# Reshaping an antibody interface with a Pseudomonas I78 family protein

The target is a peptidase inhibitor I78 family protein from Pseudomonas: MTTDILGPVRHIIGSRYVETVQAYALELTGLKAVRIVKGDADLRDYRPDQLRIYMDDSGFITNLANA

The starting antibody Fv, with its heavy (HC) and light (LC) chains each numbered sequentially, is: VH: QVQLVQSGAEVKKPGSSVKVSCKASGGTSTKNLISWVRQAPGQGLEYLGYILDFIDETRYNQKFKGRVTITADKSTSTAYMELSSLRSEDTAVYYCAREPIVEDGDGGLAYWGQGTMVTVSS VL: DVVMTQSPLSLPVTLGQPASISCRSSQSLLNDYGDTWLYWFQQRPGQSPRRLIYKVSNRASGVPDRFSGSGSGTDFTLKISRVEAEDVGVYYCMQLLQSPSTFGQGTKLEIK

All structures and binding outcomes here are computed predictions rather than measurements.

## Around the target's charged loop

Q: In the starting design, HC L33 and LC W37 lie against target R44, HC R59 hydrogen-bonds to the backbone of target G39 and A41, and HC E103 touches target Y46 and P48. Does HC L33Y/R59I/E103F with LC W37D show enhanced predicted affinity?

A: No, diminished, so the starting design remains the current lead. No reliable binding geometry emerges. Isoleucine cannot supply arginine's hydrogen bonds, which may contribute, but any of the four substitutions could be responsible.

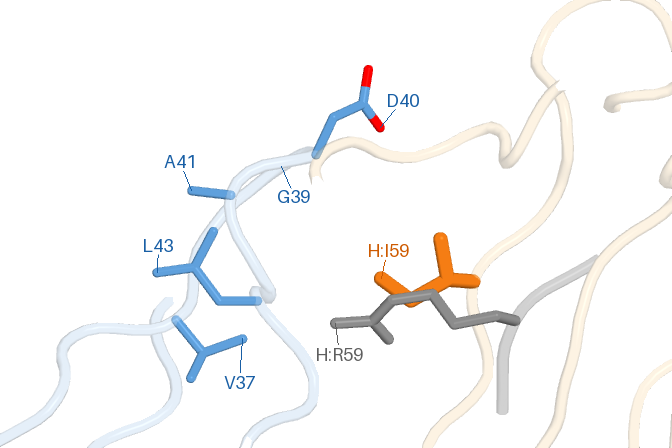
HC R59I is shown with the old side chain in gray, the new one in orange, and target V37, G39, D40, A41 and L43 in blue. Throughout, dashed lines are the polar contacts of just the one model drawn; only those that persist from model to model count as bonds in the text.

Q: LC D35 holds its negative charge close to target D45. Is LC D35Y likely to be harmful to binding?

A: No, it is predicted to be highly beneficial, and this design becomes the current lead. The tyrosine has no stable partner, and the antibody shifts, giving up the hydrogen bonds from HC Y50 to target D42 and L43. Relief of repulsion between the two aspartates is a plausible reason for the gain.

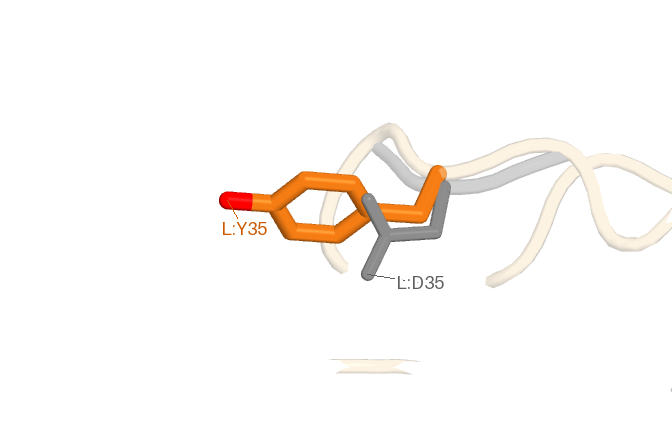
LC D35Y is shown with the previous binder overlaid on the new pose.

Q: LC D32 forms a salt bridge with target R35, LC L97 and LC S101 hydrogen-bond to target R44, and LC Q98 grazes the same loop. Is LC D32S/L97T/Q98G/S101P expected to increase affinity?

A: No; a large decrease is expected. None of the four positions keeps a lasting contact. Serine lacks the charge for the salt bridge and proline lacks a hydroxyl to offer target R44, so the light chain probably loses several anchors together.

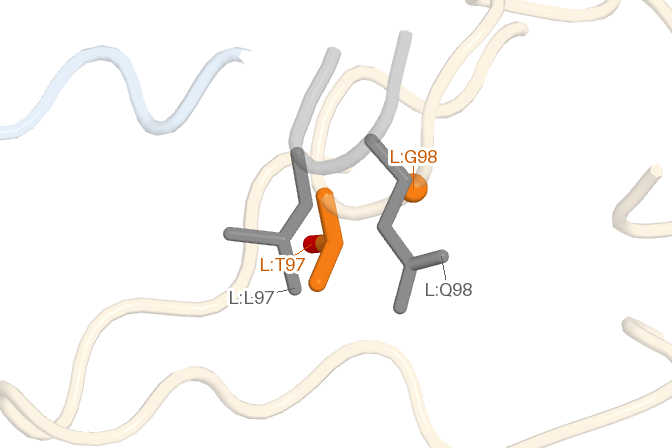
LC L97T/Q98G is shown with the previous binder overlaid on the new pose.

## CDR-H2 and the target's tyrosines

Q: HC L52 rests on target Y46, LC Q98 skims target D42 to R44, and LC S99 shares a backbone hydrogen bond with target D42. Does HC L52W with LC Q98K/S99H show enhanced predicted affinity over the current lead?

A: No, greatly diminished. The tryptophan reaches target Y46, R52 and A67, and both new LC residues engage target D40, the lysine through a salt bridge. However, the antibody moves and HC F54 leaves target A67. The bulky ring may displace a better arrangement, though the contacts alone do not explain so large a loss.

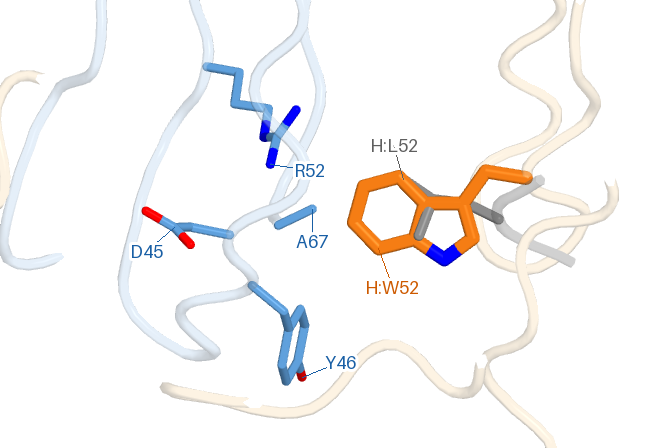
HC L52W is shown with target D45, Y46, R52 and A67.

Q: HC L52 touches target Y46, while HC E57 hydrogen-bonds to target Y46 and Y54 but sits near the acidic target D42. HC E103 grazes target P48, and LC W37 lies against target D45. Is HC L52E/E57F/E103K with LC W37A likely to harm binding?

A: No, a benefit is predicted, and all four substitutions enter the current lead. In a shifted pose, HC E52 hydrogen-bonds to both tyrosines and forms a salt bridge with target R52, while HC F57 covers target V37 and Y54. HC K103 and LC A37 make little or no contact. The gain plausibly comes from moving a carboxylate from beside an acid to beside an arginine, leaving a ring against the target's strands.

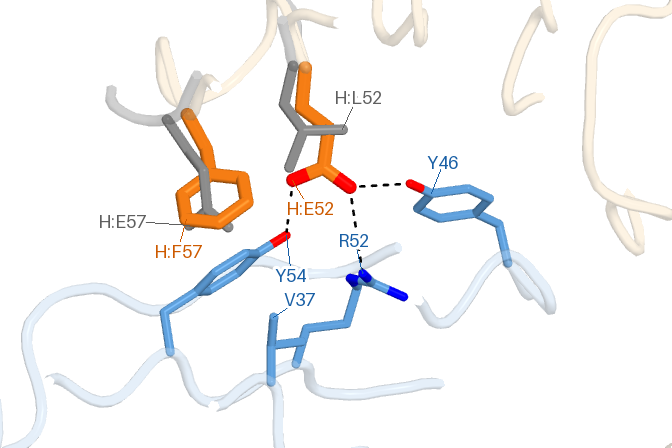
HC L52E/E57F is shown with target V37, Y46, R52 and Y54, the previous binder overlaid on the new pose.

## The CDR3 loops and their neighbours

Q: HC G105 and LC L97 make backbone hydrogen bonds with target Y46 and D42, respectively, and LC L96 touches target R44. Is HC G105S with LC L96S/L97I expected to increase affinity?

A: Yes, an increase is expected, and this design becomes the current lead. Both LC positions keep their contacts. HC S105 retains its bond, packs against target Y46 and adds a hydrogen bond from its backbone to target R47. HC D104 and HC D106 now form salt bridges with that arginine. Serine is less flexible than glycine and may steady CDR-H3, although its effect is not isolated.

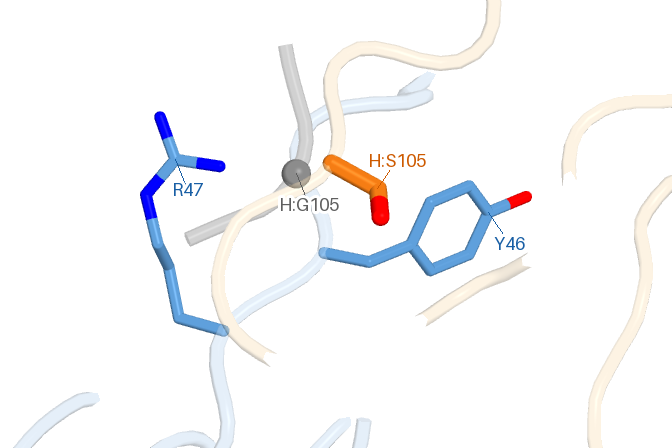
HC G105S is shown with target Y46 and R47.

Q: HC Y50 hydrogen-bonds to target D42, HC E52 links target Y46, R52 and Y54, and HC R59 holds the backbone of target G39 and A41. Does HC Y50N/E52D/R59G show enhanced predicted affinity?

A: No, sharply diminished. The antibody shifts, the asparagine makes only glancing contact, and the other two positions disengage. Aspartate keeps glutamate's charge but may be too short to reach the same partners, while glycine has no side chain to replace the arginine's bonds.

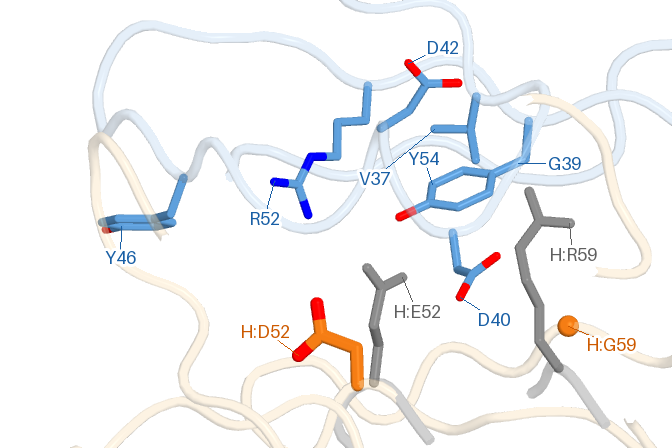
HC E52D/R59G is shown with target residues including G39, D42, Y46, R52 and Y54.

Q: HC S105 engages target Y46 and R47, LC N31 brushes target L43, and LC S99 pairs its backbone with that of target D40. Is HC S105G with LC N31G/S99Y likely to harm binding?

A: Yes, substantial harm is predicted. LC Y99 adds packing against target D40 and D42, but LC G31 has no stable contact, HC G105 keeps only its backbone bond to target Y46, and HC D104 loses target R47. This fits the idea that serine organizes CDR-H3, though the LC substitutions may share the cost.

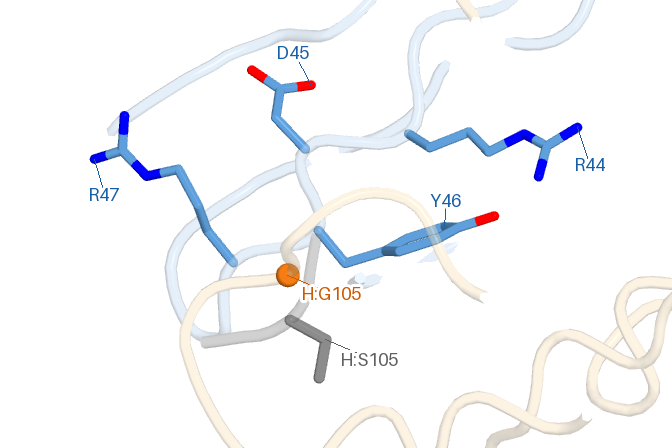
HC S105G is shown with target R44, D45, Y46 and R47.

Q: HC E52 bonds to target Y46, R52 and Y54, and HC I55 lies across target Y54, N63 and A65. LC S96 touches target R44, as HC L109 does faintly. Is HC E52L/I55T/L109P with LC S96D expected to increase affinity?

A: No; a large decrease is expected. The modelled complex is too uncertain for contacts to be assigned. Losing the glutamate's polar bonds, reducing hydrophobic packing and constraining CDR-H3 with proline are all possible causes.

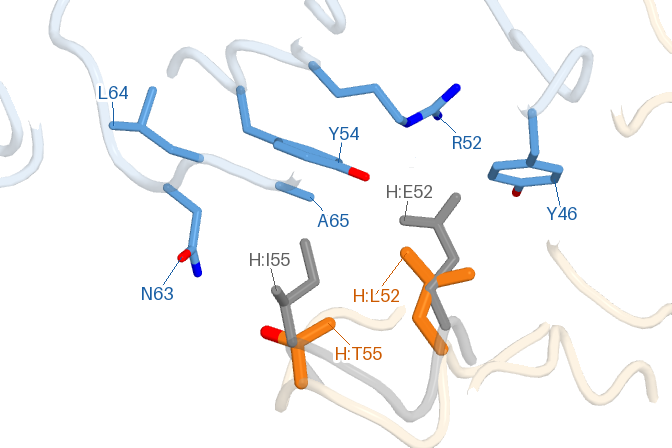
HC E52L/I55T is overlaid on the earlier design's pose, with target Y46, R52, Y54 and N63 to A65.

## CDR-L1 and CDR-H2

Q: HC L33 touches target R44, and HC F54 nestles against target Y46, A65 and A67. In the current lead, LC Y35 hydrogen-bonds to target D45 and the backbone of target R44 and D45. Does HC L33Y/F54V with LC Y35H show enhanced predicted affinity?

A: No, greatly diminished. HC Y33 bonds to the backbone of target R44, but LC H35 retains only the bond to the target D45 side chain. HC V54 loses contact, and HC E52 loses its hydrogen bonds to both target tyrosines. Valine seems too small to replace the ring, whose packing may also support the nearby glutamate.

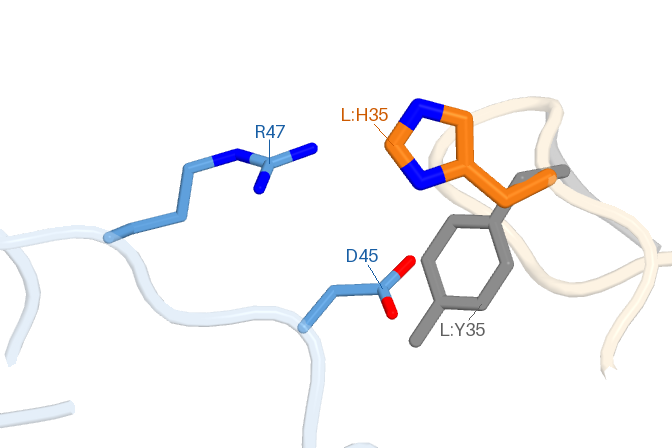
LC Y35H is shown with target D45 and R47, the previous binder overlaid on the new pose.

Q: HC E52 ties together target Y46, R52 and Y54, whereas HC K103 only skims target Y46 to P48 and LC N31 grazes target L43. Is HC E52L/K103E with LC N31D likely to harm binding?

A: Yes, harm is predicted. HC E103 settles against target P48 and LC D31 against target L43, but HC L52 hardly reaches the tyrosines. The added packing apparently cannot replace a salt bridge and hydrogen bonds.

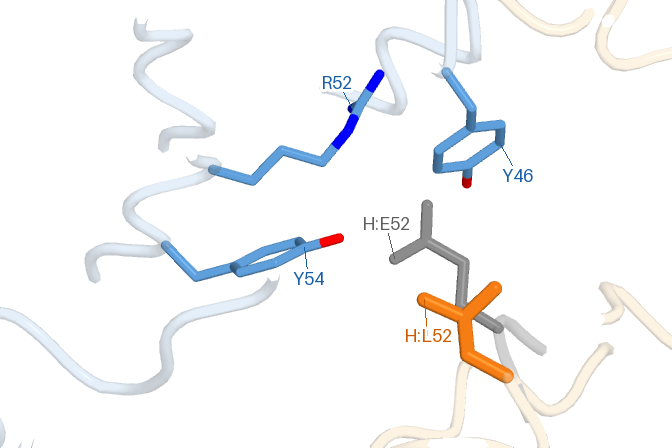
HC E52L is shown with target Y46, R52 and Y54.

Q: HC F54 and HC I55 together cover target Y46, Y54, N63, A65 and A67, while LC Y35 bonds to target R44 and D45. Is HC F54V/I55F with LC Y35R expected to increase affinity?

A: No; a steep decrease is expected. LC R35 gains a salt bridge with target D45, but valine again loses contact, and HC F55 meets target D4, I5 and N66 in an altered pose. Moving the ring along by one position probably spoils the fit by more than the new charge pair repays.

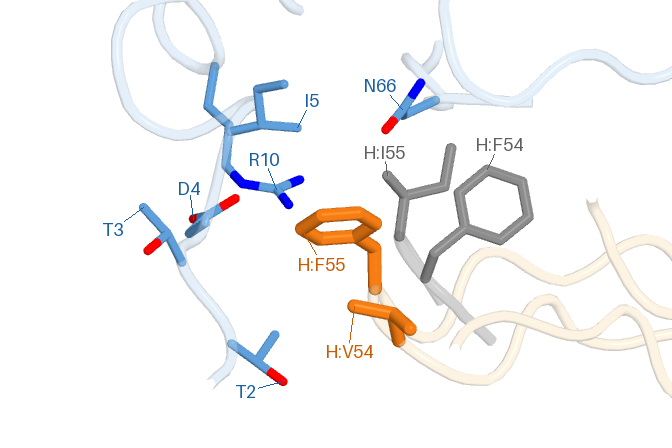
HC F54V/I55F is shown with target T2 to I5, R10 and N66, the previous binder overlaid on the new pose.

## The heavy chain across loop and strands

Q: HC L33 and HC Y50 touch target R44, and the tyrosine also bonds to target D42. HC I55 covers target Y54, N63 and A65, and LC S99 bonds to the backbone of target D40. Does HC L33I/Y50W/I55L with LC S99N show enhanced predicted affinity?

A: No, diminished. HC L55 and LC N99 keep their partners, but HC I33 moves to target Y46, and HC W50 touches target D42 without a hydrogen bond. The salt bridge from HC E52 to target R52 also disappears. Even conservative substitutions seem able to disturb the polar geometry.

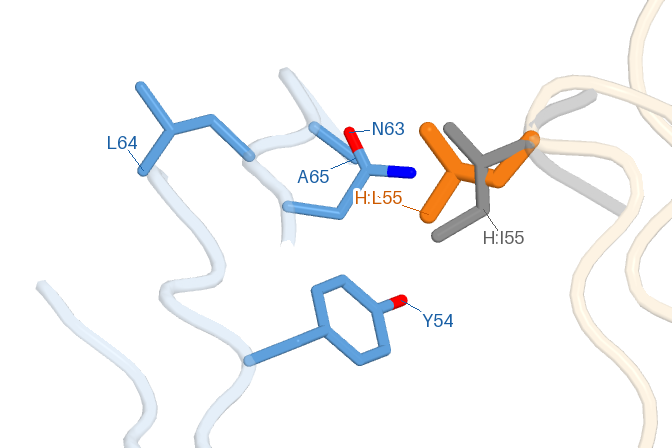
HC I55L is shown with target Y54, N63, L64 and A65.

Q: HC E52 hydrogen-bonds to target Y46 and Y54 and pairs with target R52. Is HC E52L alone likely to harm binding?

A: Yes, severe harm is predicted. Leucine keeps only packing against target Y46. Elsewhere, HC F54 loses target A65 and HC D104 loses target R47. This single substitution isolates the glutamate's value, which probably lies in having both the reach and the charge to satisfy three polar partners.

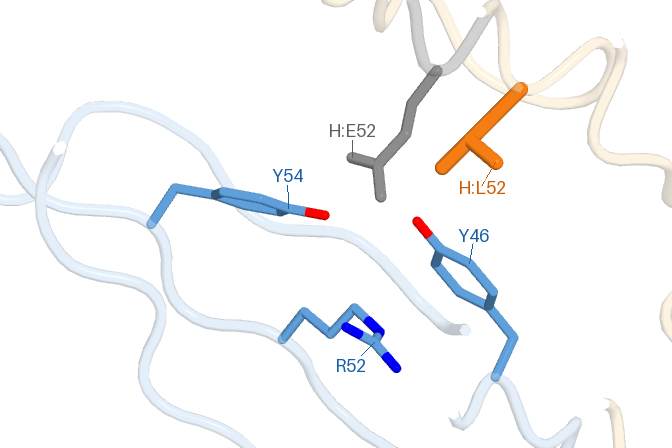
HC E52L is shown beside target Y46, R52 and Y54.

Q: HC L33 touches target R44, HC F57 covers target V37 and Y54, HC K103 skims target Y46 to P48, and LC I97 bonds to the backbone of target D42. Is HC L33A/F57E/K103E with LC I97L expected to increase affinity?

A: No; a decrease is expected. HC E57 bonds to target N63 and still touches target Y54 but leaves target V37, while HC A33 trades target R44 for Y46. The other two positions keep their contacts. Poorer packing around target V37 and R44 may explain the loss.

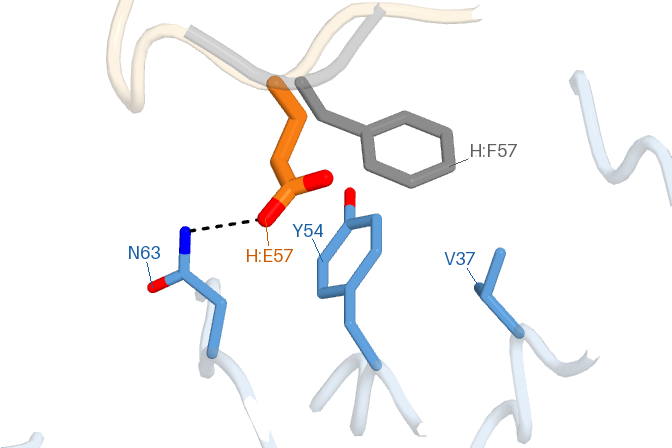
HC F57E is shown with target V37, Y54 and N63.

Q: HC L33 rests on target R44, HC I101 rests on target Y46, and LC N31 brushes target L43. Does HC L33Q/I101W with LC N31L show enhanced predicted affinity?

A: No, greatly diminished, although all three positions gain contact. The glutamine bonds to target R44 and Y46, the tryptophan spreads over target Y46 to P48 and A67, and the leucine meets target L43. HC D104 loses its salt bridge with target R47, perhaps through crowding by tryptophan, but the contacts give no full explanation.

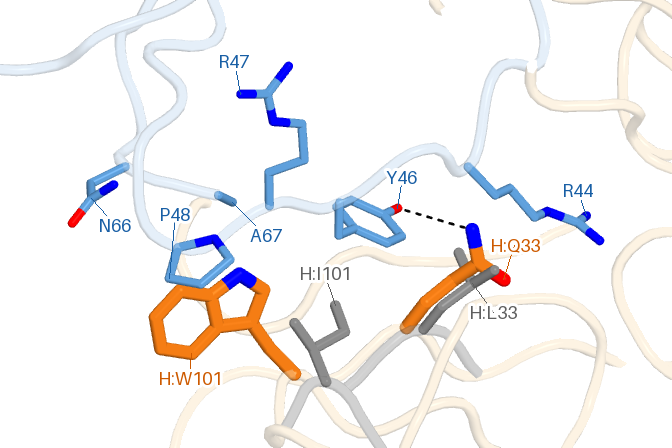
HC L33Q/I101W is shown with target R44, Y46, R47, P48, N66 and A67.

Q: HC E52 engages target Y46, R52 and Y54, LC Y35 bonds to target R44 and D45, LC S96 touches target R44, and LC I97 bonds to the backbone of target D42. Is HC E52L with LC Y35D/S96L/I97L likely to harm binding?

A: Yes, harm is predicted. Both LC leucines keep their contacts, so the likely causes are the lost glutamate bonds and renewed repulsion between LC D35 and target D45. The penalty is milder than for HC E52L alone, suggesting that the effects do not simply add.

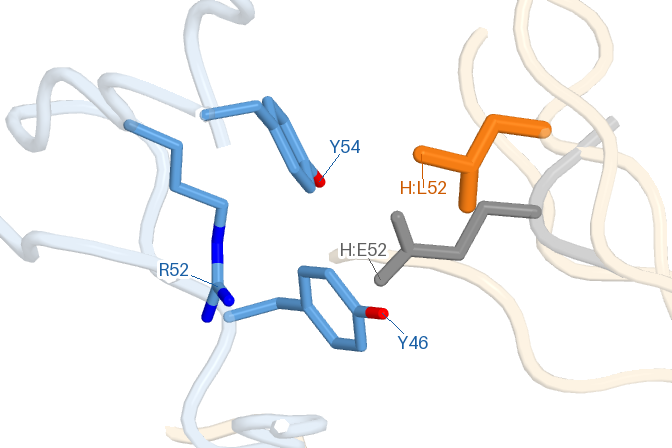
HC E52L is shown near target Y46, R52 and Y54.

Q: HC E52, HC I55 and HC F57 surround target Y54 and between them also reach target V37, Y46, R52, N63 and A65. Is HC E52G/I55Q/F57E expected to increase affinity?

A: No; a large decrease is expected. The antibody repositions, with HC G52 disengaged and HC Q55 only lightly touching the strands. HC E57 takes over the bonds to target R52 and Y54, but this apparently cannot offset the lost hydrophobic packing and the missing bond to target Y46.

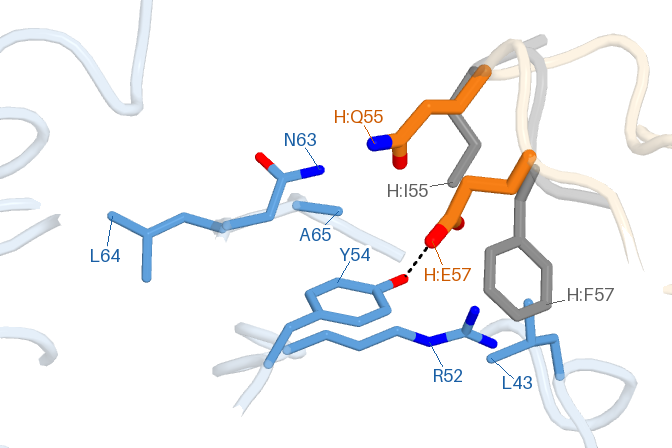
HC I55Q/F57E is shown with target L43, R52, Y54 and N63 to A65, the previous binder overlaid on the new pose.

## The whole interface

The best design carries HC L52E/E57F/E103K/G105S and LC D35Y/W37A/L96S/L97I. Its interface is confidently modelled, and it is predicted to bind far better than the starting antibody.

Its sequence is: VH: QVQLVQSGAEVKKPGSSVKVSCKASGGTSTKNLISWVRQAPGQGLEYLGYIEDFIDFTRYNQKFKGRVTITADKSTSTAYMELSSLRSEDTAVYYCAREPIVKDSDGGLAYWGQGTMVTVSS VL: DVVMTQSPLSLPVTLGQPASISCRSSQSLLNDYGYTALYWFQQRPGQSPRRLIYKVSNRASGVPDRFSGSGSGTDFTLKISRVEAEDVGVYYCMQSIQSPSTFGQGTKLEIK

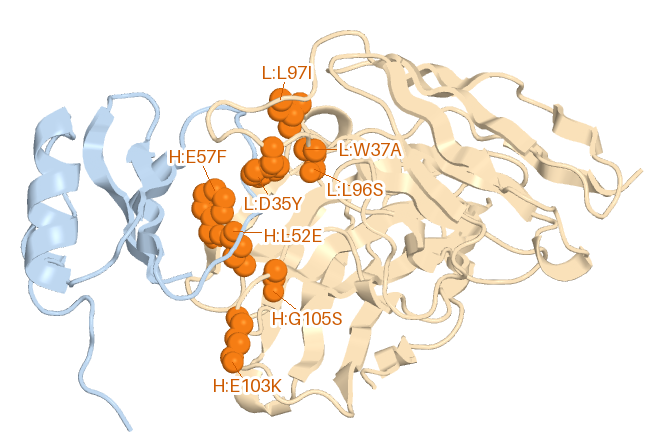
The whole complex is shown with the target in pale blue, the binder in pale orange, and side chains that differ from the start as orange spheres.

The predictions favor glutamate at HC 52, facing target Y46, R52 and Y54, and a neutral tyrosine over aspartate at LC 35, beside target D45. Only these two preferences rest on single substitutions.

The combined substitutions suggest keeping hydrophobic side chains around the glutamate, with HC F54, HC I55 and HC F57 covering target V37, Y46, Y54, A65 and A67. They also favor serine at HC 105, flanked by aspartates that pair with target R47. Along the target loop from G39 to R44, the favored design keeps the hydrogen-bonding side chains of HC Y47, HC Y50, HC R59 and LC S101, the packing of HC L33, and backbone bonds from CDR-L3.

The predictions argue against placing an acid beside target D45, shortening or neutralizing HC E52, and shrinking HC F54. Designs with tryptophan at HC 50, 52 or 101 also fare worse, and extra contacts tend not to pay when the existing polar network is disturbed.